User: Which surface of the acyl-CoA transferase from Gammaproteobacteria bacterium does this minibinder cover?

Target: MKNMFSTSCCTTPEEIRALLERAEDAVPQPRREREKPSVALVLHGPEIDIFAIGNYAKYKDIVDLAAKLDAYGIIDVKMCLSTMRRRGLDDDDVPPFVELVPYGPDEIERLKREGYIYL

Starting binder: SVSLKEIKKAARKFSGVSDSIIEKFENEDLSEEEIERLIDRLFWHLNYFLYLLKFYIEKRKEQ

The two are predicted to dock like this:
């Protein structure tokens, strides 16, 4: 069983970095297929600011690592549109690898139905 | 797996962002903060495109 997801309205930058590093370490290289990521990260609270354009200089290492892992099919970063609207962010204010989902809690339930295990 | 279609899409997006930035420089009086943000957006798209390309090349070397 390899499909996991993580989400928290209180997740710190350090916790996200640790998750990303664990995901990278857990996947044998080379990656044969990008069809289904091992970890889905669902952002639906204040932690979405880590991935916002205005904070990139501050969280560059985290965002760049997420870009690499997403491109390699190791993680899938998902962000709640509802939370983005409330915080004044539009589509161009977040990185291109981020998948926008209408409502984070619904996406979490969908991942559970697909067999993802909550971390 | 990463496909050439996916890489082409990312390359086109990066190119479009580049053109948009140039247009803004030509038509707008941008603050230092706005300029920094545009450059950061460019890094986002470039980095993702390059990581996709790197992964594709690494995959080919394993075959």
């Amino acid at each position: 069983m390899k499909n996991m997801f993580s989400t928290s309205c209180c997740t710190t930058p350090e916790e996200i970095r640790a998750l990303l590093e664990r995901a990278e370490d857990a996947v044998p290289q080379p990656r044969r297929e990008r069809e289904k990521p091992s970890v889905a990260l669902v952002l639906h609270g204040p932690e979405i600011d880590i991935f916002a354009i205005g904070n990139y200089a501050k969280y560059k290492d985290i965002v760049d690592l997420a870009a690499k892992l997403d491109a390699y099919g190791i993680i899938d970063v998902k962000m709640c549109l509802s939370t983005m609207r409330r915080r004044g962010l539009d589509d161009d204010d977040v990185p291109p690898f981020v998948e926008l989902v209408p409502y984070g809690p619904d996406e979490i339930e969908r991942l559970k139905r697909e067999g993802y295990i909550y971390l | 797996s990463v496909s050439l279609k996916e890489i082409k899409k990312a390359a086109r997006k990066f190119s479009g962002v580049s053109d948009s930035i140039i247009e803004k420089f030509e038509n707008e009086d941008l603050s230092e903060e706005e300029i920094e943000r545009l450059i950061d957006r460019l890094f986002w798209h470039l980095n993702y495109f390059l990581y996709l390309l790197k992964f594709y090349i690494e995959k080919r070397k394993e075959q």

Expert: It covers a patch of helices and loops. Target Ile53, Tyr56, Ala67, Ala71, Tyr72, Pro96 and Phe97 offer largely nonpolar surface, with acidic Asp92 and Asp93 toward one end and a basic loop bearing Arg31 and Arg34 toward the other. The binder lays its second helix along this patch. All the complexes here are models, and the binding outcomes are predicted from them, not measured.

User: What does Phe55Arg do in the binder's second helix?

Expert: Predicted binding stays about the same. Phe55 rests against target Arg31, Arg34 and Tyr72, while arginine keeps only Tyr72 and brings its positive charge near target Lys36. Binder Glu6 also loses its salt bridge to target Arg34, and binder Tyr51 its contact with Tyr72. These losses carry no evident cost, and the starting sequence remains the working design.

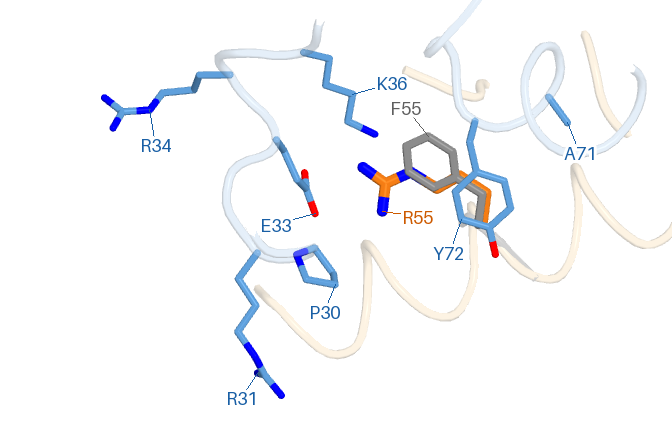
Phe55Arg, with the old side chain gray, the new one orange, and target residues including Arg31, Arg34, Lys36 and Tyr72 blue. These views use one predicted model apiece and draw its polar contacts as dashes; only those that persist from model to model count as bonds in the text.

User: And Ile39Leu, in the same helix?

Expert: The variant comes out level in the prediction and is not kept. Neither side chain has a lasting contact with the target, so exchanging these similar hydrophobic residues probably leaves the interface alone.

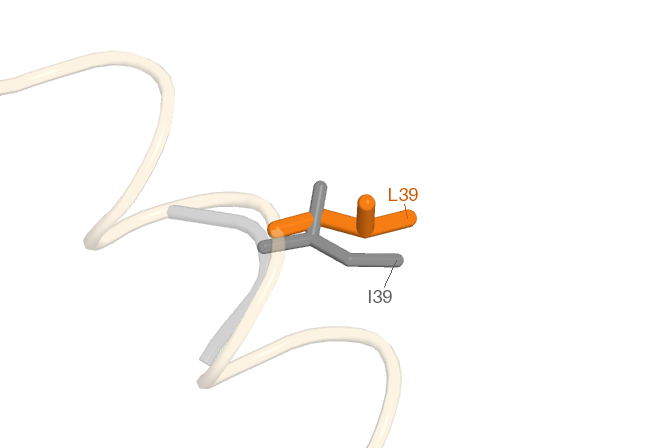
Ile39Leu, with no target residue near enough to draw.

User: How does Glu58Tyr fare?

Expert: It is predicted to bind about as well. Glu58 lies against target Tyr72 and hydrogen-bonds to it, whereas tyrosine finds no steady partner. The Glu6 salt bridge and binder Phe55's contacts with target Arg31 and Arg34 also disappear. The contacts do not explain the tie, and Glu58 stays.

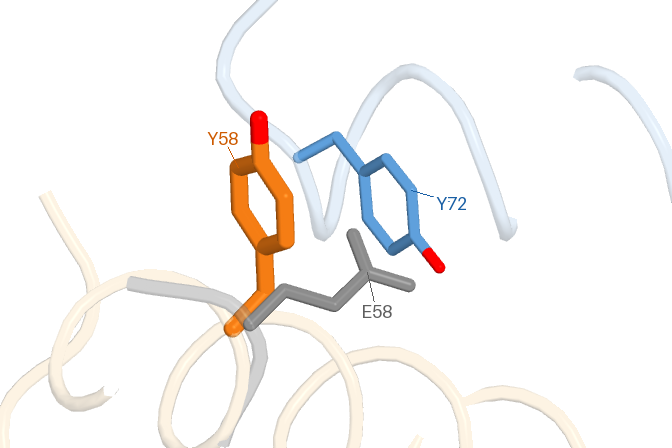
Glu58Tyr beside target Tyr72.

User: What about Arg41Lys?

Expert: The prediction is essentially unchanged, so arginine remains. Both residues touch target Ile53 and hydrogen-bond to the backbone of Asp92, but lysine lacks the salt bridge to Asp93. A positive charge near this acidic pair may be enough without that particular bridge.

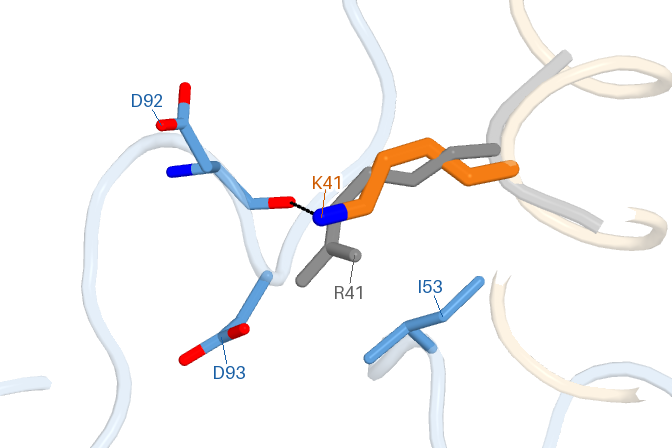
Arg41Lys with target Ile53, Asp92 and Asp93.

User: What happens with Phe55Ile?

Expert: This variant is predicted to bind worse and is dropped. Isoleucine keeps target Tyr72 and trades Arg31 and Arg34 for Ala71, while binder Tyr51 leaves Tyr72. Arginine loses those same contacts without penalty, so the cause may be isoleucine's shape, which is shorter and branches next to the helix backbone.

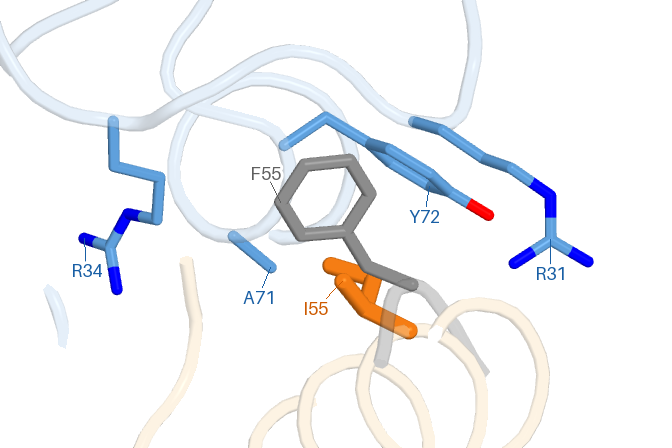
Phe55Ile among target Arg31, Arg34, Ala71 and Tyr72.

User: And Glu6Tyr, in the first helix?

Expert: It comes out behind in the prediction, so Glu6 stays. Tyrosine gives up the salt bridge to target Arg34 without finding another partner, and the binder shifts. Binder Val2, Lys13 and Trp44 gain target Ala71, Asp92 and Phe97 respectively, while binder Asp40, Arg41 and Trp44 lose Tyr56, Ile53 and Ala52. Other variants lose the bridge harmlessly, which makes the shift the likelier cause.

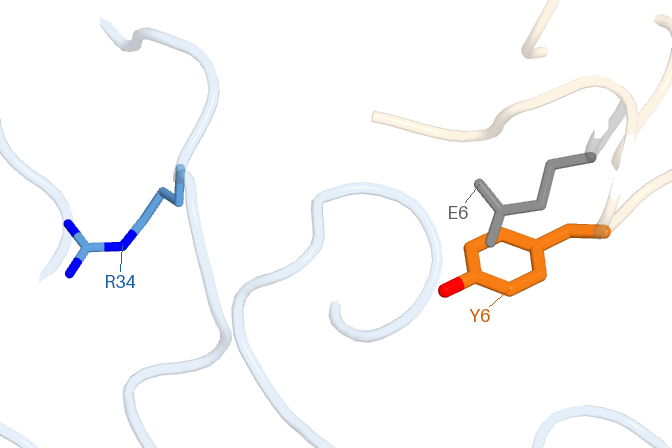
Glu6Tyr with target Arg34.

User: What does Lys54Gln do?

Expert: It is predicted to bind better. Lys54, on the second helix, only grazes target Tyr72, but glutamine settles against it and forms a hydrogen bond. A neutral amide that can both donate and accept hydrogen bonds plausibly suits this tyrosine, even though binder Tyr51 loses touch with it. Gln54 enters the working design.

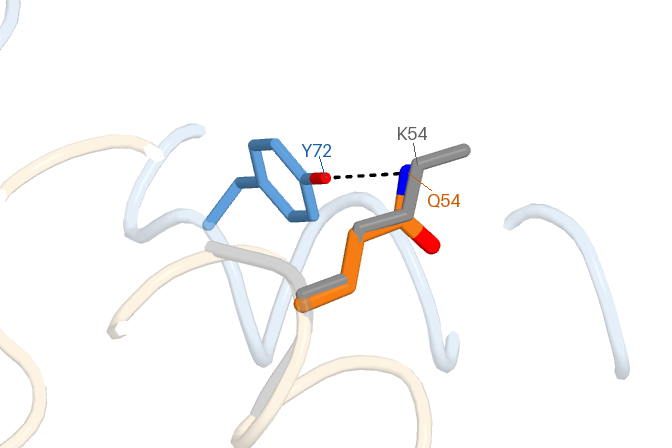
Lys54Gln beside target Tyr72.

User: With Gln54 in place, how does His45Tyr compare?

Expert: It ties in the prediction and is not adopted. Either ring sits against target Pro96, and binder Tyr48 loses its own contact with that proline. The larger ring appears to add nothing useful.

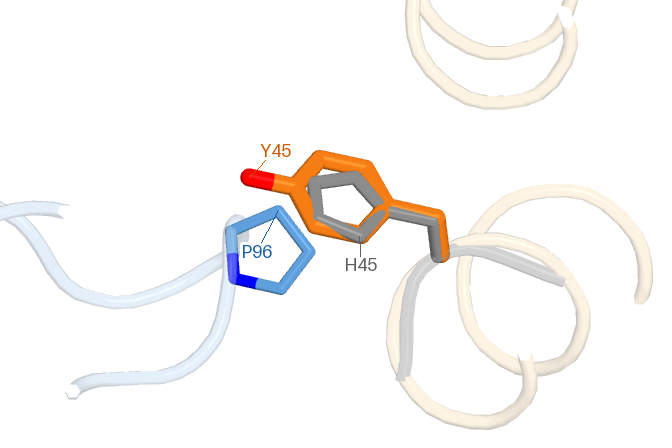
His45Tyr beside target Pro96.

User: What about Tyr51Ile?

Expert: That is a far poorer predicted binder, so Tyr51 stays. The tyrosine lies on target Ala67 and Lys68. Isoleucine keeps both and adds Ala71, but binder Glu58 loses its hydrogen bond and packing with target Tyr72. Glu58Tyr sheds those without harm, so the contacts hardly explain so large a drop. A branched side chain may fit this target helix less well than a flat ring.

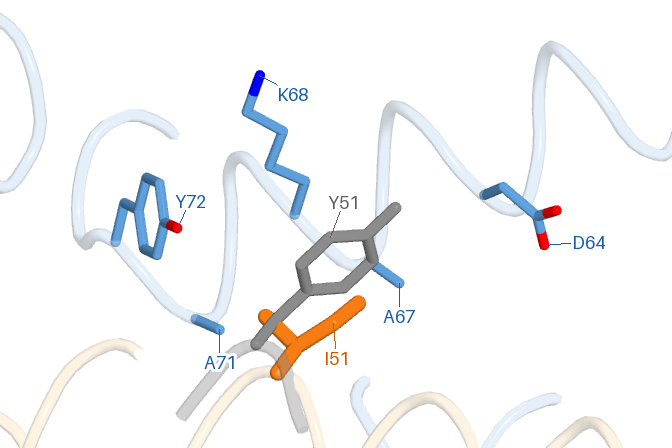
Tyr51Ile with target Asp64, Ala67, Lys68, Ala71 and Tyr72.

User: How does Asp40His turn out?

Expert: It comes out ahead in the prediction. Aspartate touches only target Tyr56, while histidine spans Ile53, Tyr56 and Ala57. A mostly neutral ring probably suits this nonpolar surface better than a carboxylate, which is costly to shield from water. Meanwhile, binder Arg41 moves its packing from target Ile53 to Asp92, and binder Tyr48 leaves target Pro96. The working design now carries His40 and Gln54.

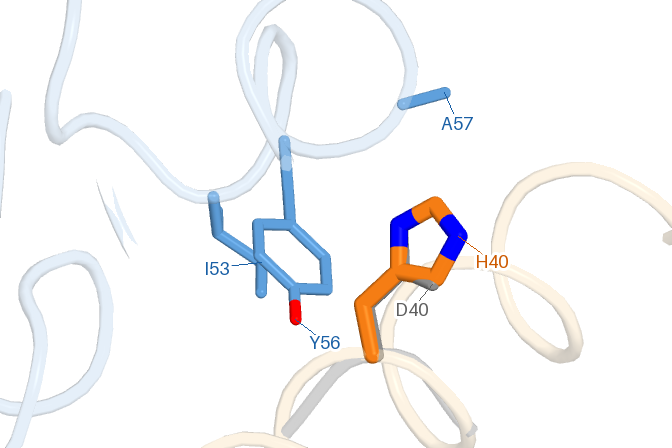
Asp40His with target Ile53, Tyr56 and Ala57.

User: And His45Tyr on this new background?

Expert: Again, predicted binding holds steady. Tyrosine simply takes over histidine's contact with target Pro96, and His45 is retained.

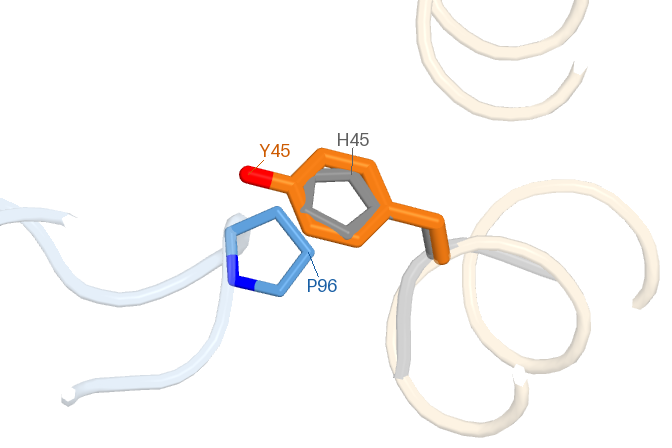
His45Tyr with target Pro96.

User: What does Glu23Asp do in the first helix?

Expert: It makes no real difference to the prediction and is left out. The mutation shortens the side chain but preserves its charge, and neither version engages the target consistently.

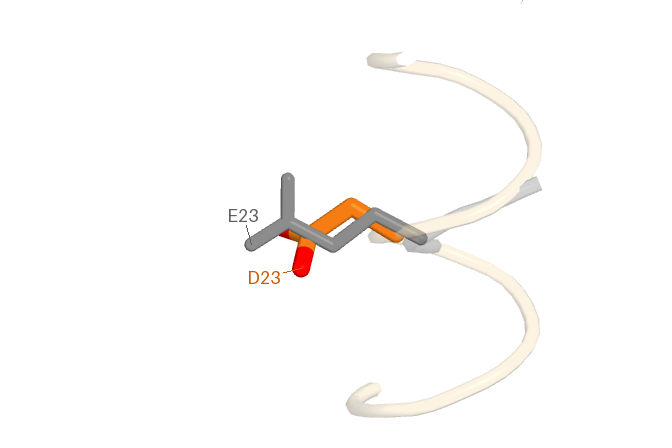
Glu23Asp, with no target residue within drawing distance.

User: How about Tyr51Ala?

Expert: The variant is predicted to bind worse and is set aside. Where tyrosine covers target Ala67 and Lys68, alanine only brushes them, along with Ala71 and Tyr72. A methyl group is probably too small to fill the space, and the isoleucine result suggests that shape matters as well as bulk.

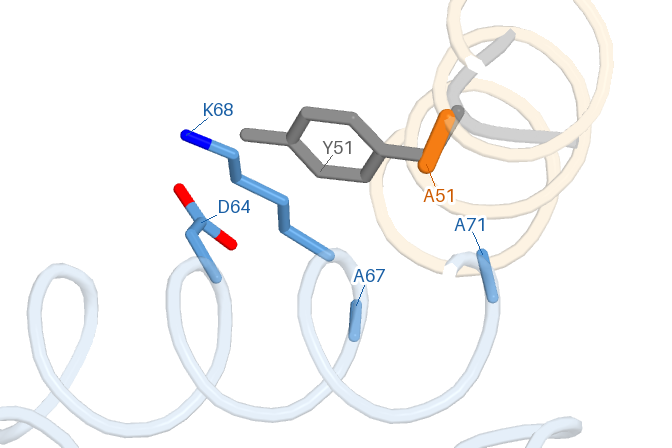
Tyr51Ala with target Asp64, Ala67, Lys68 and Ala71.

User: And Phe55Tyr?

Expert: It is an equally good predicted binder, or nearly so, and Phe55 stays. Tyrosine holds on to target Tyr72 but lets go of Arg31 and Arg34. As with arginine here, packing against that loop seems dispensable.

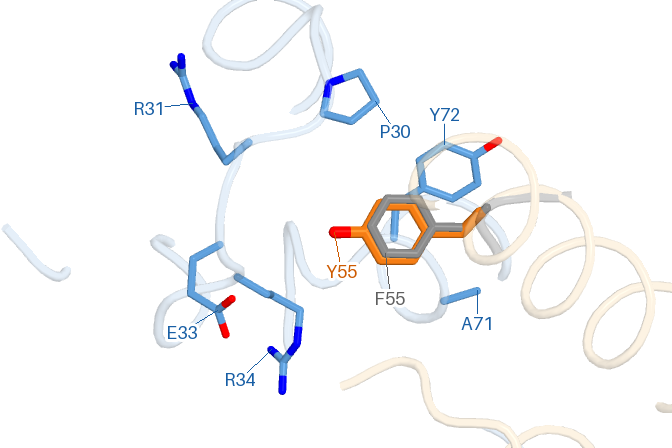
Phe55Tyr with target residues including Arg31, Arg34 and Tyr72.

User: What happens with Arg41Asp?

Expert: It falls far behind in the prediction, so Arg41 is kept. Arginine leans on target Asp92, hydrogen-bonds to its backbone and forms a salt bridge with Asp93. Aspartate touches only target Ile53, and its negative charge is probably repelled by the acidic pair. Binder Arg37 picks up the backbone bond and binder Tyr48 regains target Pro96, but these evidently do not compensate.

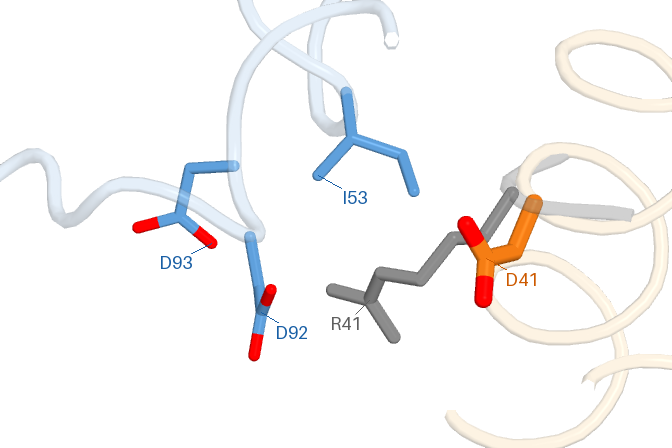
Arg41Asp with target Ile53, Asp92 and Asp93.

User: How does His40Lys compare?

Expert: The two are about even in the prediction, and His40 remains. Lysine keeps target Ile53 and Tyr56 but not Ala57, its long carbon chain perhaps standing in for the ring. Binder Arg41 exchanges its backbone hydrogen bond and Asp93 bridge for a bridge to target Asp92 and contact with Ile53, while binder Phe43 settles onto target Tyr56.

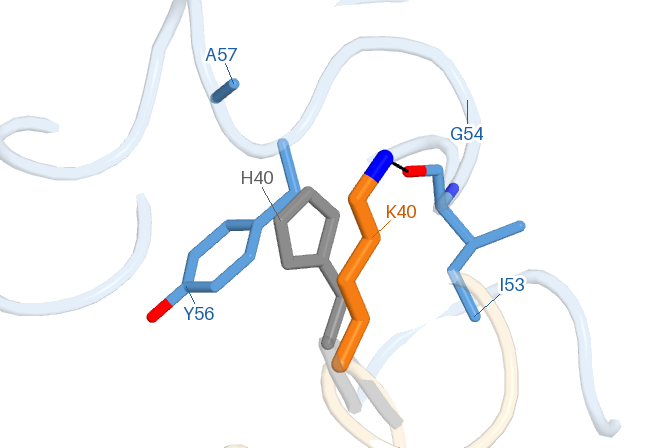
His40Lys with target Ile53, Gly54, Tyr56 and Ala57.

User: What about Phe43Ile?

Expert: This is a better predicted binder. Phe43, about a helical turn from His40, scarcely reaches target Tyr56, whereas isoleucine nestles against it. Binder Arg41 also regains target Ile53. The compact hydrophobic side chain seems to fit more closely beside the tyrosine, and Ile43 joins the working design.

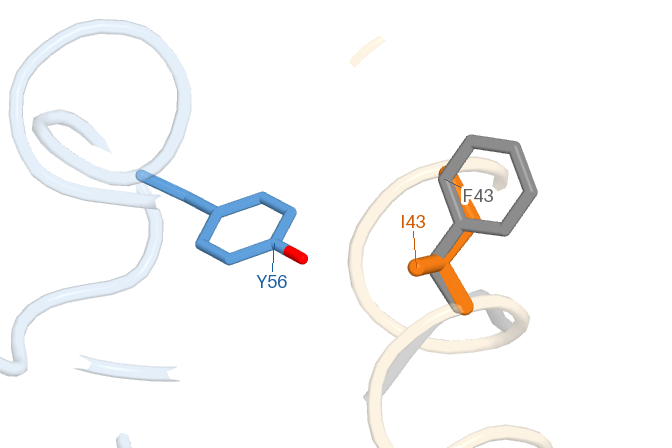
Phe43Ile beside target Tyr56.

User: And Leu52Tyr?

Expert: It comes out behind in the prediction, so Leu52 stays. Both side chains touch target Ala71. Elsewhere, binder Tyr48 regains target Pro96, while binder Arg41 and Phe55 lose target Ile53 and Arg34 respectively. Such losses are tolerated in other variants, so the bulkier, more polar ring may itself be a poor fit.

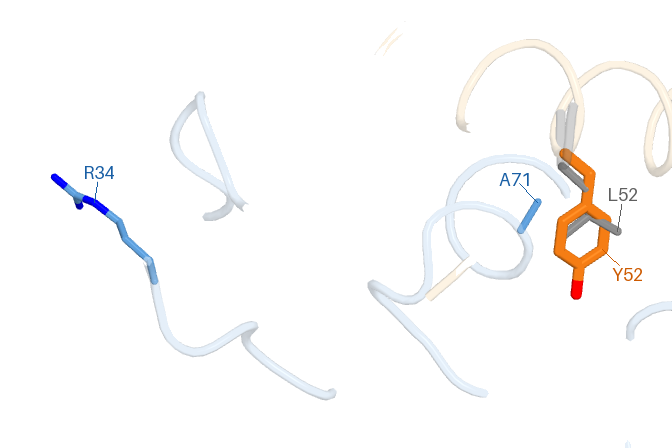
Leu52Tyr with target Arg34 and Ala71.

User: Which design is best overall?

Expert: The one combining Asp40His, Phe43Ile and Lys54Gln. It is predicted to bind far better than the start, and its interface is modelled with confidence.

Final binder: SVSLKEIKKAARKFSGVSDSIIEKFENEDLSEEEIERLIHRLIWHLNYFLYLLQFYIEKRKEQ

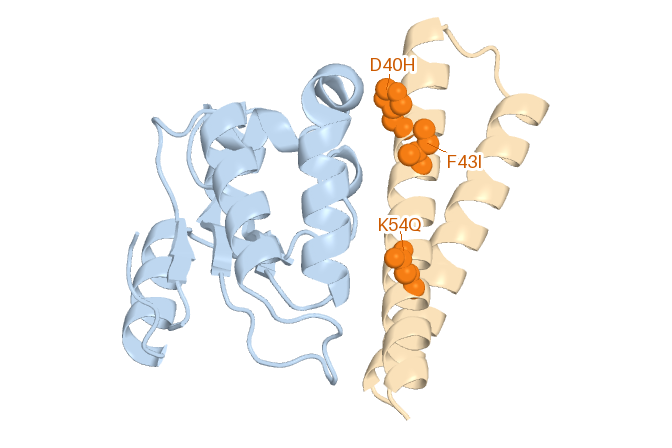
The whole final complex, with the target pale blue, the binder pale orange and the side chains that differ from the start as orange spheres.

User: What does this target want from a binder?

Expert: The predictions favor a helix with a nonpolar, aromatic middle and well-matched polar residues around it. Binder Trp44 lies among target Ile53, Tyr56 and the loop from Val94 to Pro96. Binder Tyr48 meets target Ala71 and Phe97 and hydrogen-bonds to Asp70, while binder Asn47 hydrogen-bonds to target Asp64. No variant changes these positions, so their importance is inferred from contacts alone.

Among the binder positions that are varied, the predictions favor a positive residue at 41 facing target Asp92 and Asp93, and tyrosine at 51 over target Ala67 and Lys68. Around target Tyr56, they favor histidine or lysine at 40 and isoleucine at 43. Beside target Tyr72, they favor glutamine's amide at 54 and an aromatic or long side chain at 55.

They weigh most heavily against aspartate at 41 and isoleucine at 51, and also against alanine at 51, isoleucine at 55, and tyrosine in place of Glu6 or Leu52.